# Binding a Greasy Helical Groove Ringed with Charge

Some protein surfaces offer a binder two kinds of chemistry at once: aromatic and aliphatic side chains that reward close, water-excluding contact, and charged groups beside them that must be paired or left in water. The problem is to satisfy the first without burying the second. The target here is an SRP54-type GTP-binding domain-containing protein from Spirochaetota, and the binder is a 74-residue helical miniprotein. Every structure and every change in binding described below was computed from models, not measured.

Target sequence: MEFLSHTASDYERALREVRSHHGGSVRIHARYDRLEKGKNRCEIHYYLVGTKKQEEEDHASDALATLIAANDLPYSFIRPVEESLQNHNHSLLEREVEFRLLHHLFDNLRFKEEVREREIYVAGPAGSGKTTMAAKIARFLRLRGQKKIALVEIGSSNDRLLRMLAHDCGVGFERVNDLDEIARLENYDHLIIDLGNIHDVVPLLSTLQASSQLLVLVFGGSSKVSDMLAVTRLLPQRIQTVLAFAKTDETHTLGNVLALANMANLPLFAFGEGASVAMGFSLANEQYIFSRLHGFTVELSEFF

Starting binder: GNEEYMRRLEEMIREVDNPKLLAELYRVREVSKKRPEQLKRWMAFAEIAYRANRSGDDSFRDFVLSFLSKFLSK

Predicted starting complex, target first:
């Protein structure tokens, strides 16, 4: 609460002048009597109650809390916004709070809008949906006109899933024993390499430093931010990494997604919805994110 | 009504020295001639951008201006 001040020759005069200006809504916080050059002075500090301005400030504070809850935004990600709003030297309107939150969500958010890399490595925790995501990426590239695409499996496997997905997507399938063999696959414009569980392949990641190589790190749409952050800390510094989220039809909110992308400083690449490779793949962009935000009074659809 | 919003807009135009904000304020004035019913809405965003400009919050000002620019294009 910010106090107003007024000075007059005595308390009764100071109070009268303040009430004449503001009416009966004045509350006195403090009184300071002193002599200045032999003349009496009284300085009062006061605040206004039930004013339109104070009601707007209370409503703005409630608006932030409502938006945080509606979008499941983690406190560790939102704390700077709360602190910034408390430090403003003037009252904030509800809509201004909404824009300050939106600014925080988007100011440093980056998007991977095009895939030009020849070698696209896909990895993520167990159960993240990474193998289906690899197939969705392959299908996406094929539908955009790329013709020489293969899904690549490393090592021996009794699991025929990736081979079946390659057939279903109309792309090639290759099996190699290690990453050194990728260079021999010369007939393809894009190789989508399923690395599997990221915890099993951490030592391999340090070899993926070329500009033609991209790591797509896949999480489920409902993953906890702390769990995802721990995974991002396994990454070497020089690897080009983008985020993909699978099963986003199974979550109501994207608070965890926005928090991870901002806190890990990694671009958003894609969202997968459902198990079908033929359906439910979207490139990440502002429109997708805005369509999944809740509780804003701003007409976010008009942003597009 | 709209007379009060236009008076506020002219005050802003006289006080603002930032080129990006000023350009959008001129657009609000011009487009309001065609769609005067939208002026209240545009002025809400203009006021937020103006407040951010006065406080030196350039990144936030420009973010709000991106929304205003989109609304004015409709």
């Amino acid at each position: 609460m910010e106090f107003l001040s007024h000075t007059a020759s005595d308390y009764e005069r100071a109070l009268r002048e303040v009430r004449s200006h503001h009416g009966g809504s004045v509350r006195i916080h403090a009184r300071y009597d002193r002599l200045e050059k032999g003349k009496n002075r009284c300085e009062i500090h006061y605040y206004l109650v039930g004013t339109k301005k104070q009601e707007e400030e209370d409503h703005a504070s409630d608006a932030l809390a409502t938006l945080i809850a509606a979008n499941d935004l983690p406190y560790s990600f939102i704390r700077p916004v709360e602190e910034s709003l408390q430090n403003h030297n003037h009252s904030l309107l509800e809509r201004e709070v909404e824009f300050r939150l939106l600014h925080h969500l988007f100011d440093n958010l980056r998007f991977k809008e095009e895939v030009r890399e020849r070698e696209i490595y896909v990895a993520g925790p167990a159960g993240s949906g990474k193998t289906t995501m690899a197939a969705k990426i392959a299908r996406f590239l094929r539908l955009r006109g790329q013709k020489k695409i293969a899904l690549v499996e490393i090592g021996s496997s009794n699991d025929r899933l990736l081979r079946m997905l390659a057939h279903d997507c109309g792309v090639g399938f290759e099996r190699v024993n290690d990453l050194d063999e990728i260079a021999r696959l010369e007939n393809y414009d894009h190789l989508i390499i399923d690395l599997g569980n990221i915890h099993d392949v951490v030592p391999l990641l340090s070899t993926l430093q070329a500009s033609s190589q991209l790591l797509v790190l896949v999480f489920g749409g409902s993953s906890k931010v702390s769990d995802m952050l721990a995974v991002t800390r396994l990454l070497p510094q020089r690897i080009q990494t983008v985020l993909a989220f699978a099963k986003t039809d199974e979550t109501h909110t994207l608070g965890n997604v926005l928090a991870l992308a901002n806190m890990a400083n990694l671009p958003l690449f894609a969202f997968g919805e459902g198990a079908s490779v033929a359906m439910g793949f979207s490139l990440a962009n502002e429109q997708y994110i805005f369509s999944r935000l809740h509780g804003f009074t701003v007409e976010l659809s008009e942003f597009f | 009504g709209n007379e009060e919003y236009m008076r506020r807009l002219e005050e802003m135009i006289r006080e603002v020295d930032n080129p990006k904000l000023l350009a959008e304020l001129y657009r609000v004035r011009e487009v309001s001639k065609k769609r005067p019913e939208q002026l209240k809405r545009w002025m809400a965003f203009a006021e937020i951008a103006y407040r951010a400009n006065r406080s030196g919050d350039d990144s936030f000002r420009d973010f709000v201006l991106s929304f205003l620019s989109k609304f004015l294009s409709k």

The target's site is mostly helical. Phe99, Leu102, Phe106 and Phe303 supply its greasy surface; Glu96, Glu286, Glu302 and Asp107 supply negative charge, and Arg100 positive charge. The starting binder meets it with helices 3 and 4. Its Phe45, Phe60, Phe63, Val64 and Phe67 cover the target's Phe99 and its neighbors, while its Arg41, Arg51 and Asp57 pair with the target's Glu302, Glu96 and Arg100.

## Arginine 41 to tyrosine, phenylalanine 71 to proline, lysine 74 to glutamate

If these three edits were introduced into the binder together, binding to the target was predicted to weaken. The starting design remained the best so far. Arg41, on helix 3, had formed a salt bridge with the target's Glu302; Tyr41 lay against the target's Phe303 instead. At the end of helix 4, Phe71 and Lys74 had both rested on Glu302, but Pro71 hardly reached it and Glu74 made no lasting contact. A likely reason is charge: the edits removed two positive groups near an acidic residue and added a negative one. Their separate effects cannot be told apart.

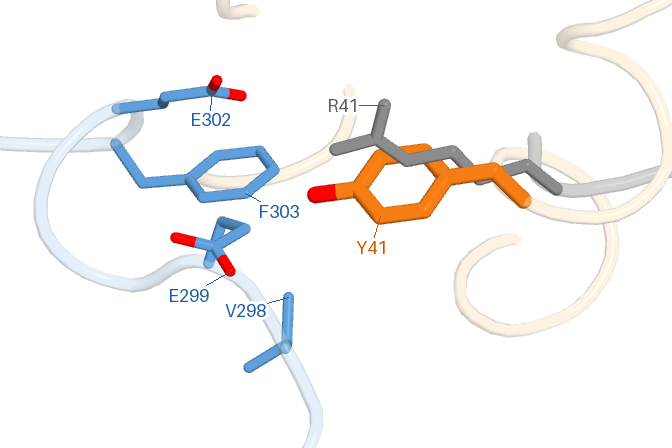
Arginine 41 to tyrosine, with the old side chain in gray, the new one in orange, and target residues Val298, Glu299, Glu302 and Phe303 in blue. Each close-up shows one of several predicted models, with close polar atoms joined by dashes; some don't hold up in repeat predictions, and the text doesn't count them.

## Serine 59 to arginine, phenylalanine 60 to leucine, phenylalanine 63 to tyrosine

Engagement of the target by the variant with these three helix 4 edits was predicted to wane severely, so the starting design was kept. Ser59 had hydrogen-bonded to the target's His103 and Asp107; Arg59 kept only Asp107, through a salt bridge. Leu60 lost its predecessor's contact with Glu96, though it still touched Phe99, Arg100 and His103. Phe63 had covered Phe99, Leu102 and His103, whereas Tyr63 kept only His103. The loss of aromatic, apolar surface over the target's greasy patch may have contributed, but no single edit can be blamed.

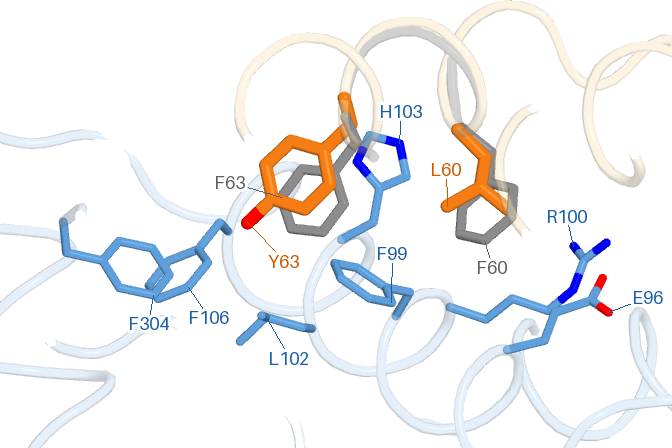
Phenylalanine 63 to tyrosine and phenylalanine 60 to leucine, near target residues Glu96, Phe99, Arg100, Leu102, His103, Phe106 and Phe304.

## Glutamine 38 to methionine

With methionine in place of glutamine 38, the binder was expected to bind about as tightly as before, and the starting design was retained. This helix 3 position had no steady contact with the target before or after the edit. Phe45 and Lys74 of the binder did gain contact with the target's Phe303, but without a predicted benefit. The simplest inference is that a side chain away from the interface has little direct influence on it.

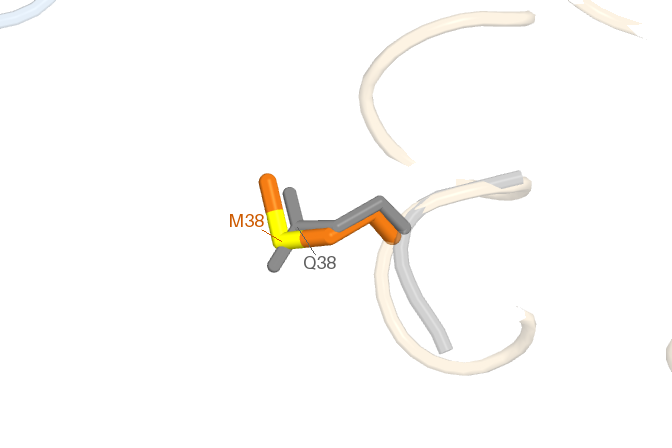
Glutamine 38 to methionine, where no target residue is close enough to be drawn.

## Phenylalanine 67 to valine, lysine 70 to tyrosine, phenylalanine 71 to lysine

After these three edits, the binder was predicted to show a large loss in affinity relative to the best design so far, still the starting one. All three positions lie on helix 4. Phe67 had spanned the target's Phe99, Leu102, Phe290 and Phe303; Val67 reached only Phe303. Residue 70 moved from Phe303 to Phe304, and Lys71 stayed on Glu302, as Phe71 had. Valine's smaller size probably explains the shrunken contact at position 67, though the combined loss cannot be assigned to that edit alone.

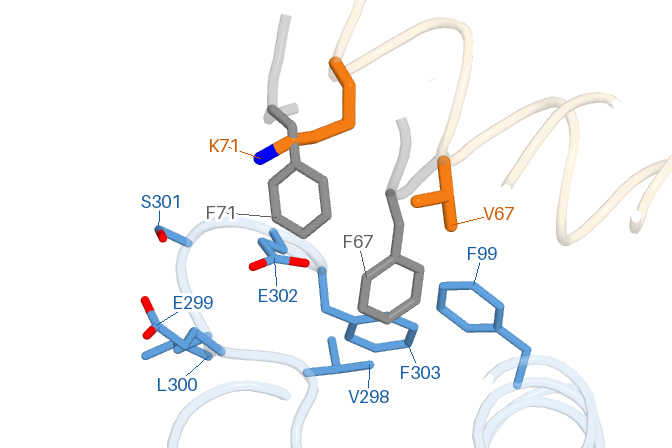
Phenylalanine 67 to valine and phenylalanine 71 to lysine, near target residues Phe99, Val298, Glu299, Leu300, Ser301, Glu302 and Phe303.

## Arginine 41 to lysine, phenylalanine 67 to arginine, phenylalanine 71 to isoleucine

The predicted grip of this three-edit variant on the target was tighter than before, and it became the best design so far. On helix 3, Lys41 still touched the target's Glu302 but no longer formed a salt bridge. On helix 4, Arg67 gave up most of Phe67's apolar contacts, kept Phe303, and gained a salt bridge with Glu286. Ile71 stayed on Glu302. Elsewhere, the binder's Phe45 and Phe63 both gained contact with Phe303. Pairing arginine's positive charge with Glu286 may have helped, but the three edits were not separated.

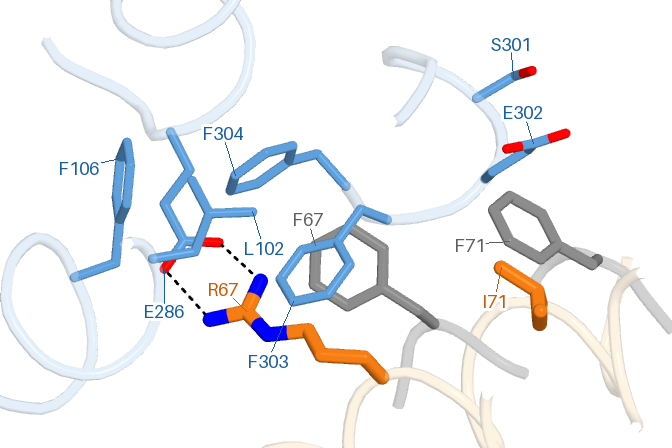
Phenylalanine 67 to arginine and phenylalanine 71 to isoleucine, near target residues Leu102, Phe106, Glu286, Ser301, Glu302, Phe303 and Phe304.

## Isoleucine 71 to leucine

If leucine replaced isoleucine 71, binding to the target was predicted to improve, and this edit too was carried forward. The residue sits near the end of helix 4 and rested on the target's Glu302 in both versions. Changes appeared farther away, on helix 3: the binder's Glu47 and Ile48 reached Leu93, and Arg51 gained a hydrogen bond to His90. Leucine and isoleucine are alike in size and polarity, so the local contact does not explain the gain.

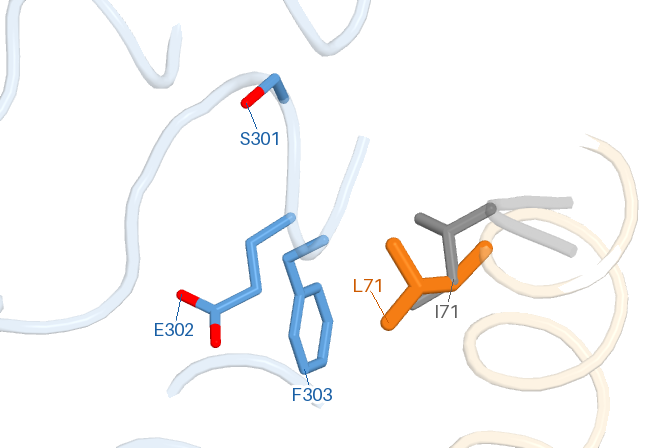
Isoleucine 71 to leucine, near target residues Ser301, Glu302 and Phe303.

## Phenylalanine 45 to leucine, arginine 51 to histidine, arginine 67 to tyrosine

Engagement of the target by this three-edit variant was predicted to wane, leaving the leucine 71 design as the best so far. On helix 3, Phe45 had covered the target's Phe99, Glu302 and Phe303; Leu45 kept only Phe99. Arg51 had bonded to His90 and to the backbone of Ser91, while His51 held no steady contact. On helix 4, Tyr67 gained apolar contacts but lost Arg67's salt bridge with Glu286. The binder also shifted on the target. Lost charge pairing is one plausible factor among several.

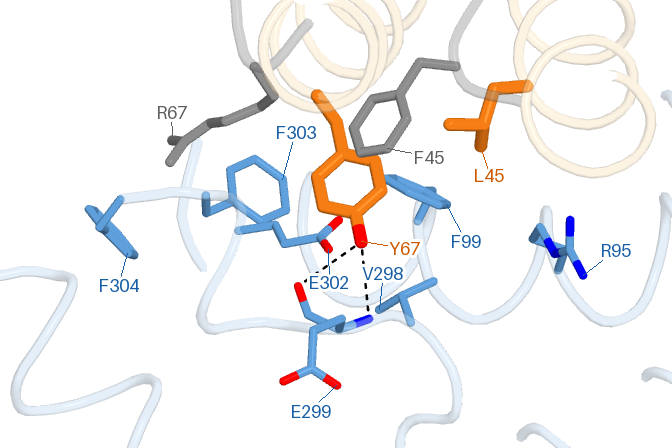
Arginine 67 to tyrosine and phenylalanine 45 to leucine, near target residues Arg95, Phe99, Val298, Glu299, Glu302, Phe303 and Phe304.

## Isoleucine 48 to arginine, phenylalanine 60 to tyrosine, phenylalanine 63 to isoleucine

With these three edits, the binder was expected to bind far less tightly, and the best design so far did not change. Ile48, on helix 3, had touched the target's Leu93, Glu96 and Phe99; Arg48 kept only Phe99. On helix 4, Tyr60 lost Phe99 but held Arg100 and His103. Ile63 kept just His103 from Phe63's broad set of Leu102, His103, Phe106, Asp107 and Phe303. The pose shifted, and Arg67 turned to His103 and Asp107. Less apolar coverage is a reasonable inference, shared among the edits.

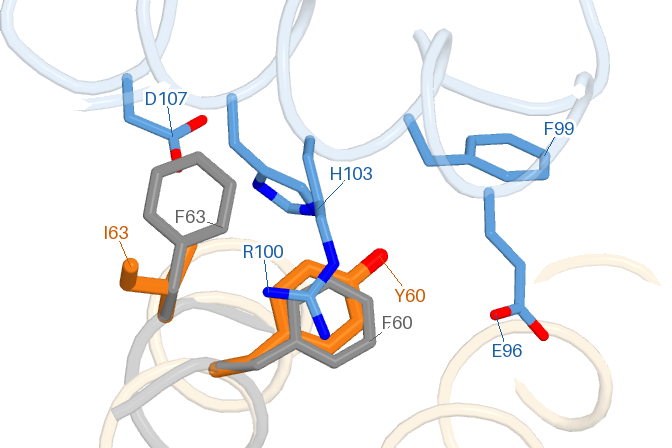
Phenylalanine 63 to isoleucine and phenylalanine 60 to tyrosine, with the old binder laid onto the new pose, near target residues Glu96, Phe99, Arg100, His103 and Asp107.

## Arginine 51 to histidine, phenylalanine 60 to histidine, arginine 67 to lysine

After these three edits, the binder was predicted to show a large loss in affinity relative to the best design so far, which was kept. His51 still touched the target's His90 but lost Arg51's hydrogen bonds. His60 preserved all of Phe60's contacts and added a hydrogen bond to His103. Lys67 retained the salt bridge with Glu286 and the contact with Phe303, but not the hydrogen bond to Phe303's backbone. Histidine is more polar than phenylalanine and may suit the greasy patch less well; the contacts alone do not account for so large a loss.

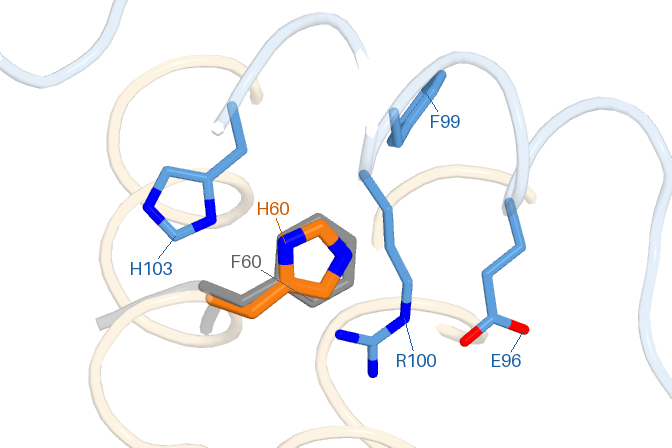
Phenylalanine 60 to histidine, near target residues Glu96, Phe99, Arg100 and His103.

## Glutamate 47 to proline, arginine 51 to asparagine, arginine 67 to methionine

The predicted grip of this three-edit variant was looser than before, and the best design so far stood. On helix 3, Pro47 lost Glu47's contact with the target's Leu93, and Asn51 scarcely met His90. On helix 4, Met67 lay on Phe290 and Phe303 but could not replace the salt bridge with Glu286. The binder's Lys70 formed one with Glu286 instead, and Lys41 formed one with Glu302. Asparagine's shorter side chain may explain the weakened contact at position 51, but not necessarily the whole loss.

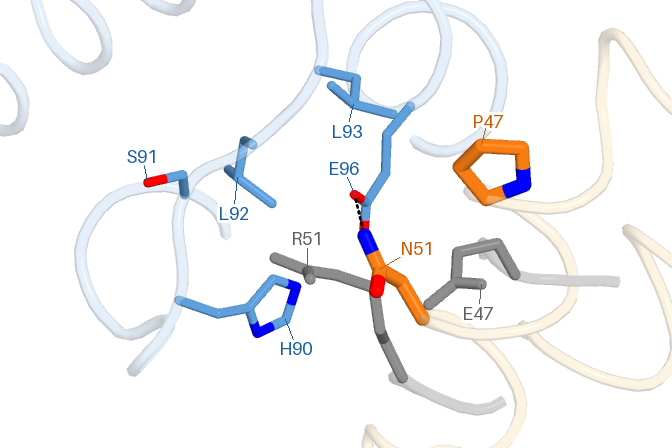
Arginine 51 to asparagine and glutamate 47 to proline, near target residues His90, Ser91, Leu92, Leu93 and Glu96.

## Serine 55 to alanine

If alanine replaced serine 55, binding to the target was predicted to stay about the same, and the best design so far was retained. Ser55 lies on helix 3 and had only grazed the target's His90; Ala55 made no steady contact. With so little contact to lose, a small effect is unsurprising.

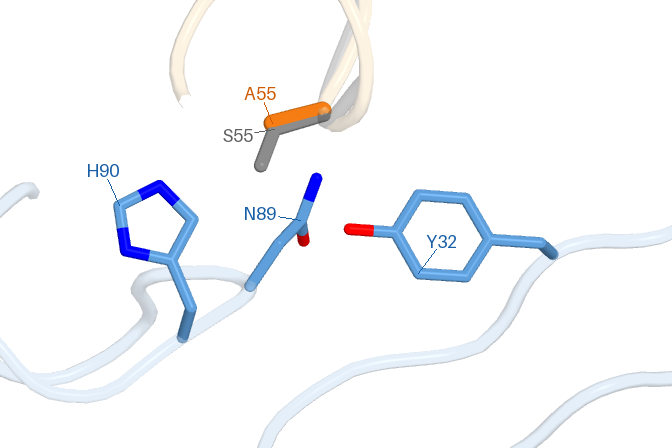
Serine 55 to alanine, with the old binder laid onto the new pose, near target residues Tyr32, Asn89 and His90.

## Phenylalanine 63 to tryptophan

Engagement of the target by the tryptophan 63 variant was predicted to wane, so phenylalanine stayed. On helix 4, Trp63 kept contact with the target's Leu102, His103, Asp107 and Phe303 but lost Phe106. Elsewhere, Glu47 and Ile48 lost Leu93, and Ser59 lost its hydrogen bond to Asp107. Tryptophan is aromatic but bulkier, so its size may have disturbed the surrounding fit. Here the loss belongs to a single edit.

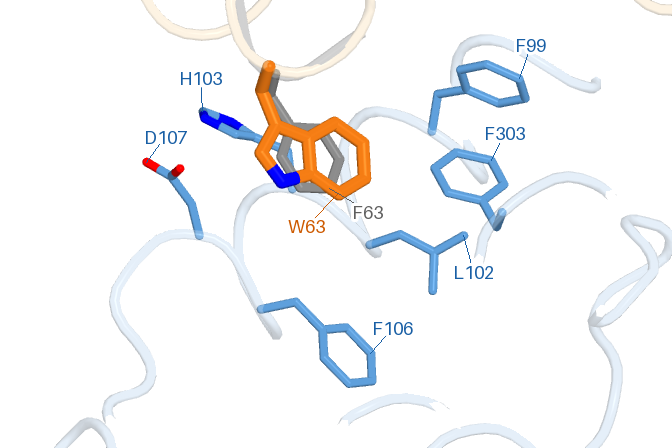
Phenylalanine 63 to tryptophan, near target residues Phe99, Leu102, His103, Phe106, Asp107 and Phe303.

## Arginine 51 to phenylalanine

With phenylalanine in place of arginine 51, the binder was expected to bind about as tightly as before, and the best design so far was unchanged. Phe51, on helix 3, kept contact with the target's His90 and Leu93 but gave up Arg51's hydrogen bonds to His90 and the backbone of Ser91. Glu47 also lost Leu93. Phenylalanine's apolar surface may have offset the lost polar contacts.

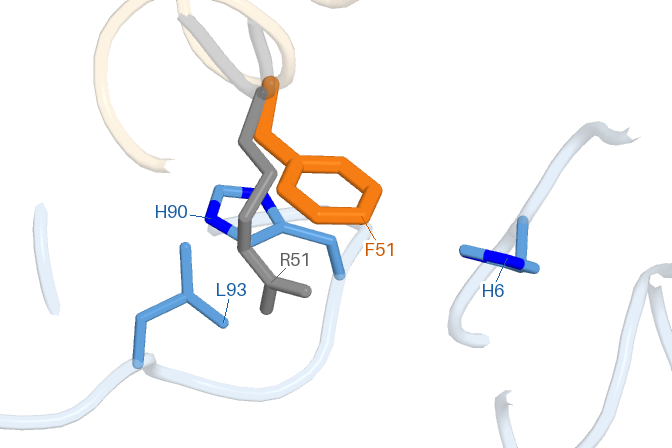
Arginine 51 to phenylalanine, with the old binder laid onto the new pose, near target residues His6, His90 and Leu93.

## Glutamate 47 to methionine, phenylalanine 60 to histidine, phenylalanine 63 to glutamine

After these three edits, the binder was predicted to show a large loss in affinity relative to the best design so far, which was kept. Glu47, on helix 3, had touched the target's Leu93; Phe60 and Phe63, on helix 4, had covered Phe99, Leu102 and Phe106, among others. The model gave no reliable placement for the variant, so its new contacts cannot be read. Replacing two phenylalanines with more polar residues plausibly hurt, but the edits were not tested apart.

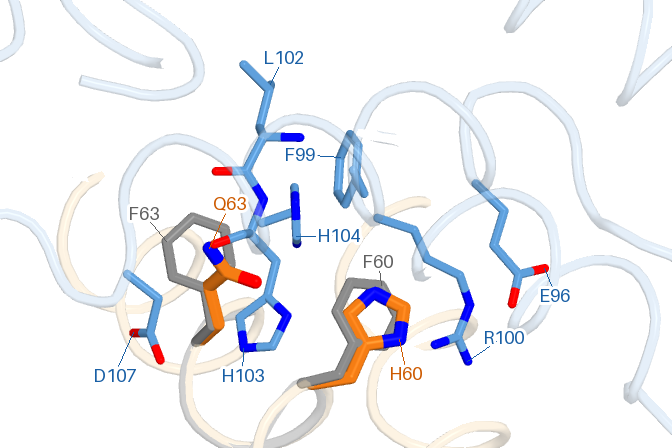
Phenylalanine 63 to glutamine and phenylalanine 60 to histidine, with the variant laid onto the earlier design's pose, near target residues Glu96, Phe99, Arg100, Leu102, His103, His104 and Asp107.

## Phenylalanine 45 to isoleucine, phenylalanine 60 to isoleucine, leucine 71 to valine

The predicted grip of this three-edit variant was looser than before, and the best design so far held its place. Ile45, on helix 3, kept the target's Phe99 but lost Glu302 and Phe303. On helix 4, Ile60 lost Phe99 while keeping Arg100 and His103, and Val71 touched both Glu302 and Phe303. Isoleucine lacks phenylalanine's aromatic ring, which may explain the reduced coverage at positions 45 and 60.

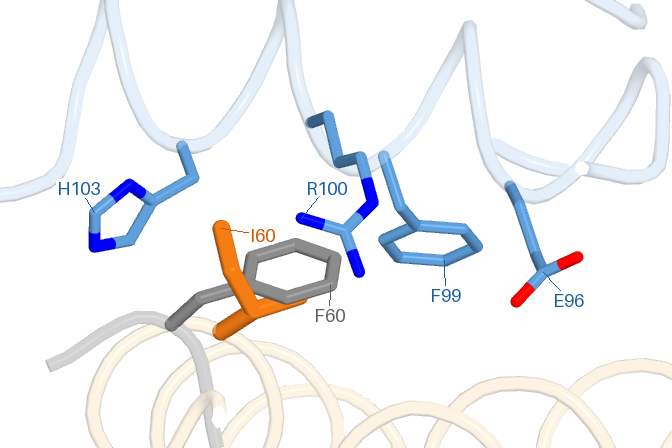
Phenylalanine 60 to isoleucine, near target residues Glu96, Phe99, Arg100 and His103.

## Valine 64 to tyrosine, arginine 67 to valine, lysine 74 to tyrosine

If these three edits were introduced into the binder, binding to the target was predicted to weaken greatly, and the best design so far was kept. On helix 4, Val64 had rested on the target's Phe99, and Arg67 had paired with Glu286. In the loop beyond, Lys74 had hydrogen-bonded to the backbone of Ser301. The variant's position could not be modeled with confidence, so no new contacts can be assigned. Two positive charges were lost near an acidic region, and a bulkier residue entered at position 64; either could have mattered.

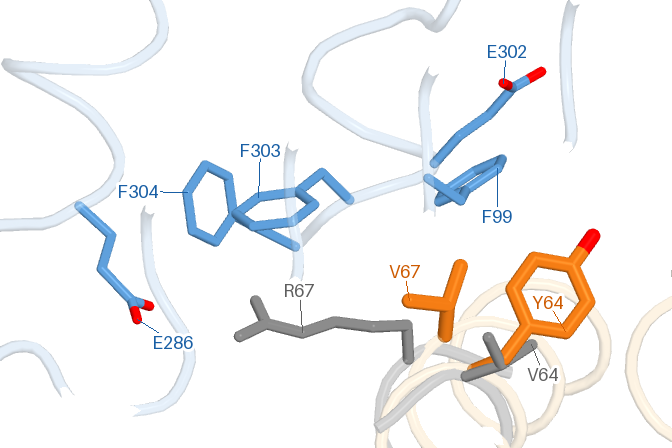
Arginine 67 to valine and valine 64 to tyrosine, near target residues Phe99, Glu286, Glu302, Phe303 and Phe304.

## The final design

The overall best was the design carrying lysine 41, arginine 67 and leucine 71, predicted to bind far better than the starting binder.

Final binder: GNEEYMRRLEEMIREVDNPKLLAELYRVREVSKKRPEQLKKWMAFAEIAYRANRSGDDSFRDFVLSRLSKLLSK

Its modeled interface combined a phenylalanine core, at positions 45, 60 and 63, with polar contacts around it: Asp57 to the target's Arg100, Ser59 to His103 and Asp107, and Arg67 to Glu286.

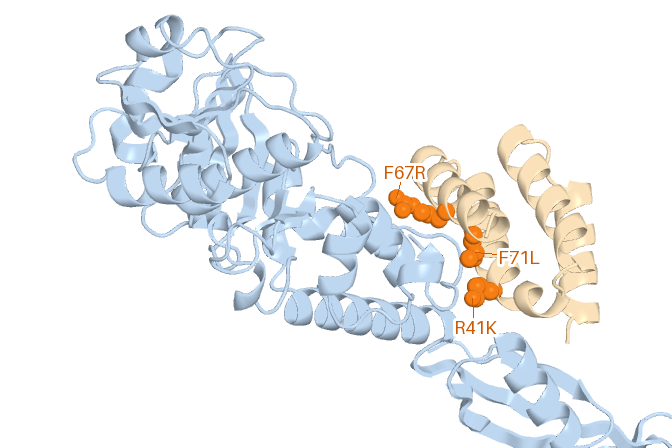
The whole final complex, with the target in pale blue, the binder in pale orange, and the side chains that differ from the start as orange spheres.

## What this target wants from a binder

The predictions favor phenylalanine at binder positions 45, 60 and 63, facing the target's Phe99, Leu102, Phe106 and Phe303. The evidence is cleanest at position 63, where tryptophan alone weakened predicted binding; the other replacements at these positions came in groups. Small apolar residues also appear to suit positions 48 and 64, though arginine 48 and tyrosine 64 were tried only alongside other edits.

Around that core, positive charge looks useful. Arginine 67 faces Glu286, and every later replacement there belonged to a weaker design, including lysine, which kept the salt bridge. Lysine at 41 and 74 fits the same pattern, less certainly. Position 71 favors leucine over isoleucine, a result from a single edit that the contacts leave unexplained. Position 51 is more tolerant: phenylalanine matched arginine, while histidine and asparagine appeared only in weaker combinations. Positions 38 and 55 seem to matter little, at least for the edits tried.

The predictions therefore advise against polar or poorly fitting replacements in the phenylalanine core, and against giving up positive charge beside the target's glutamates without something to compensate.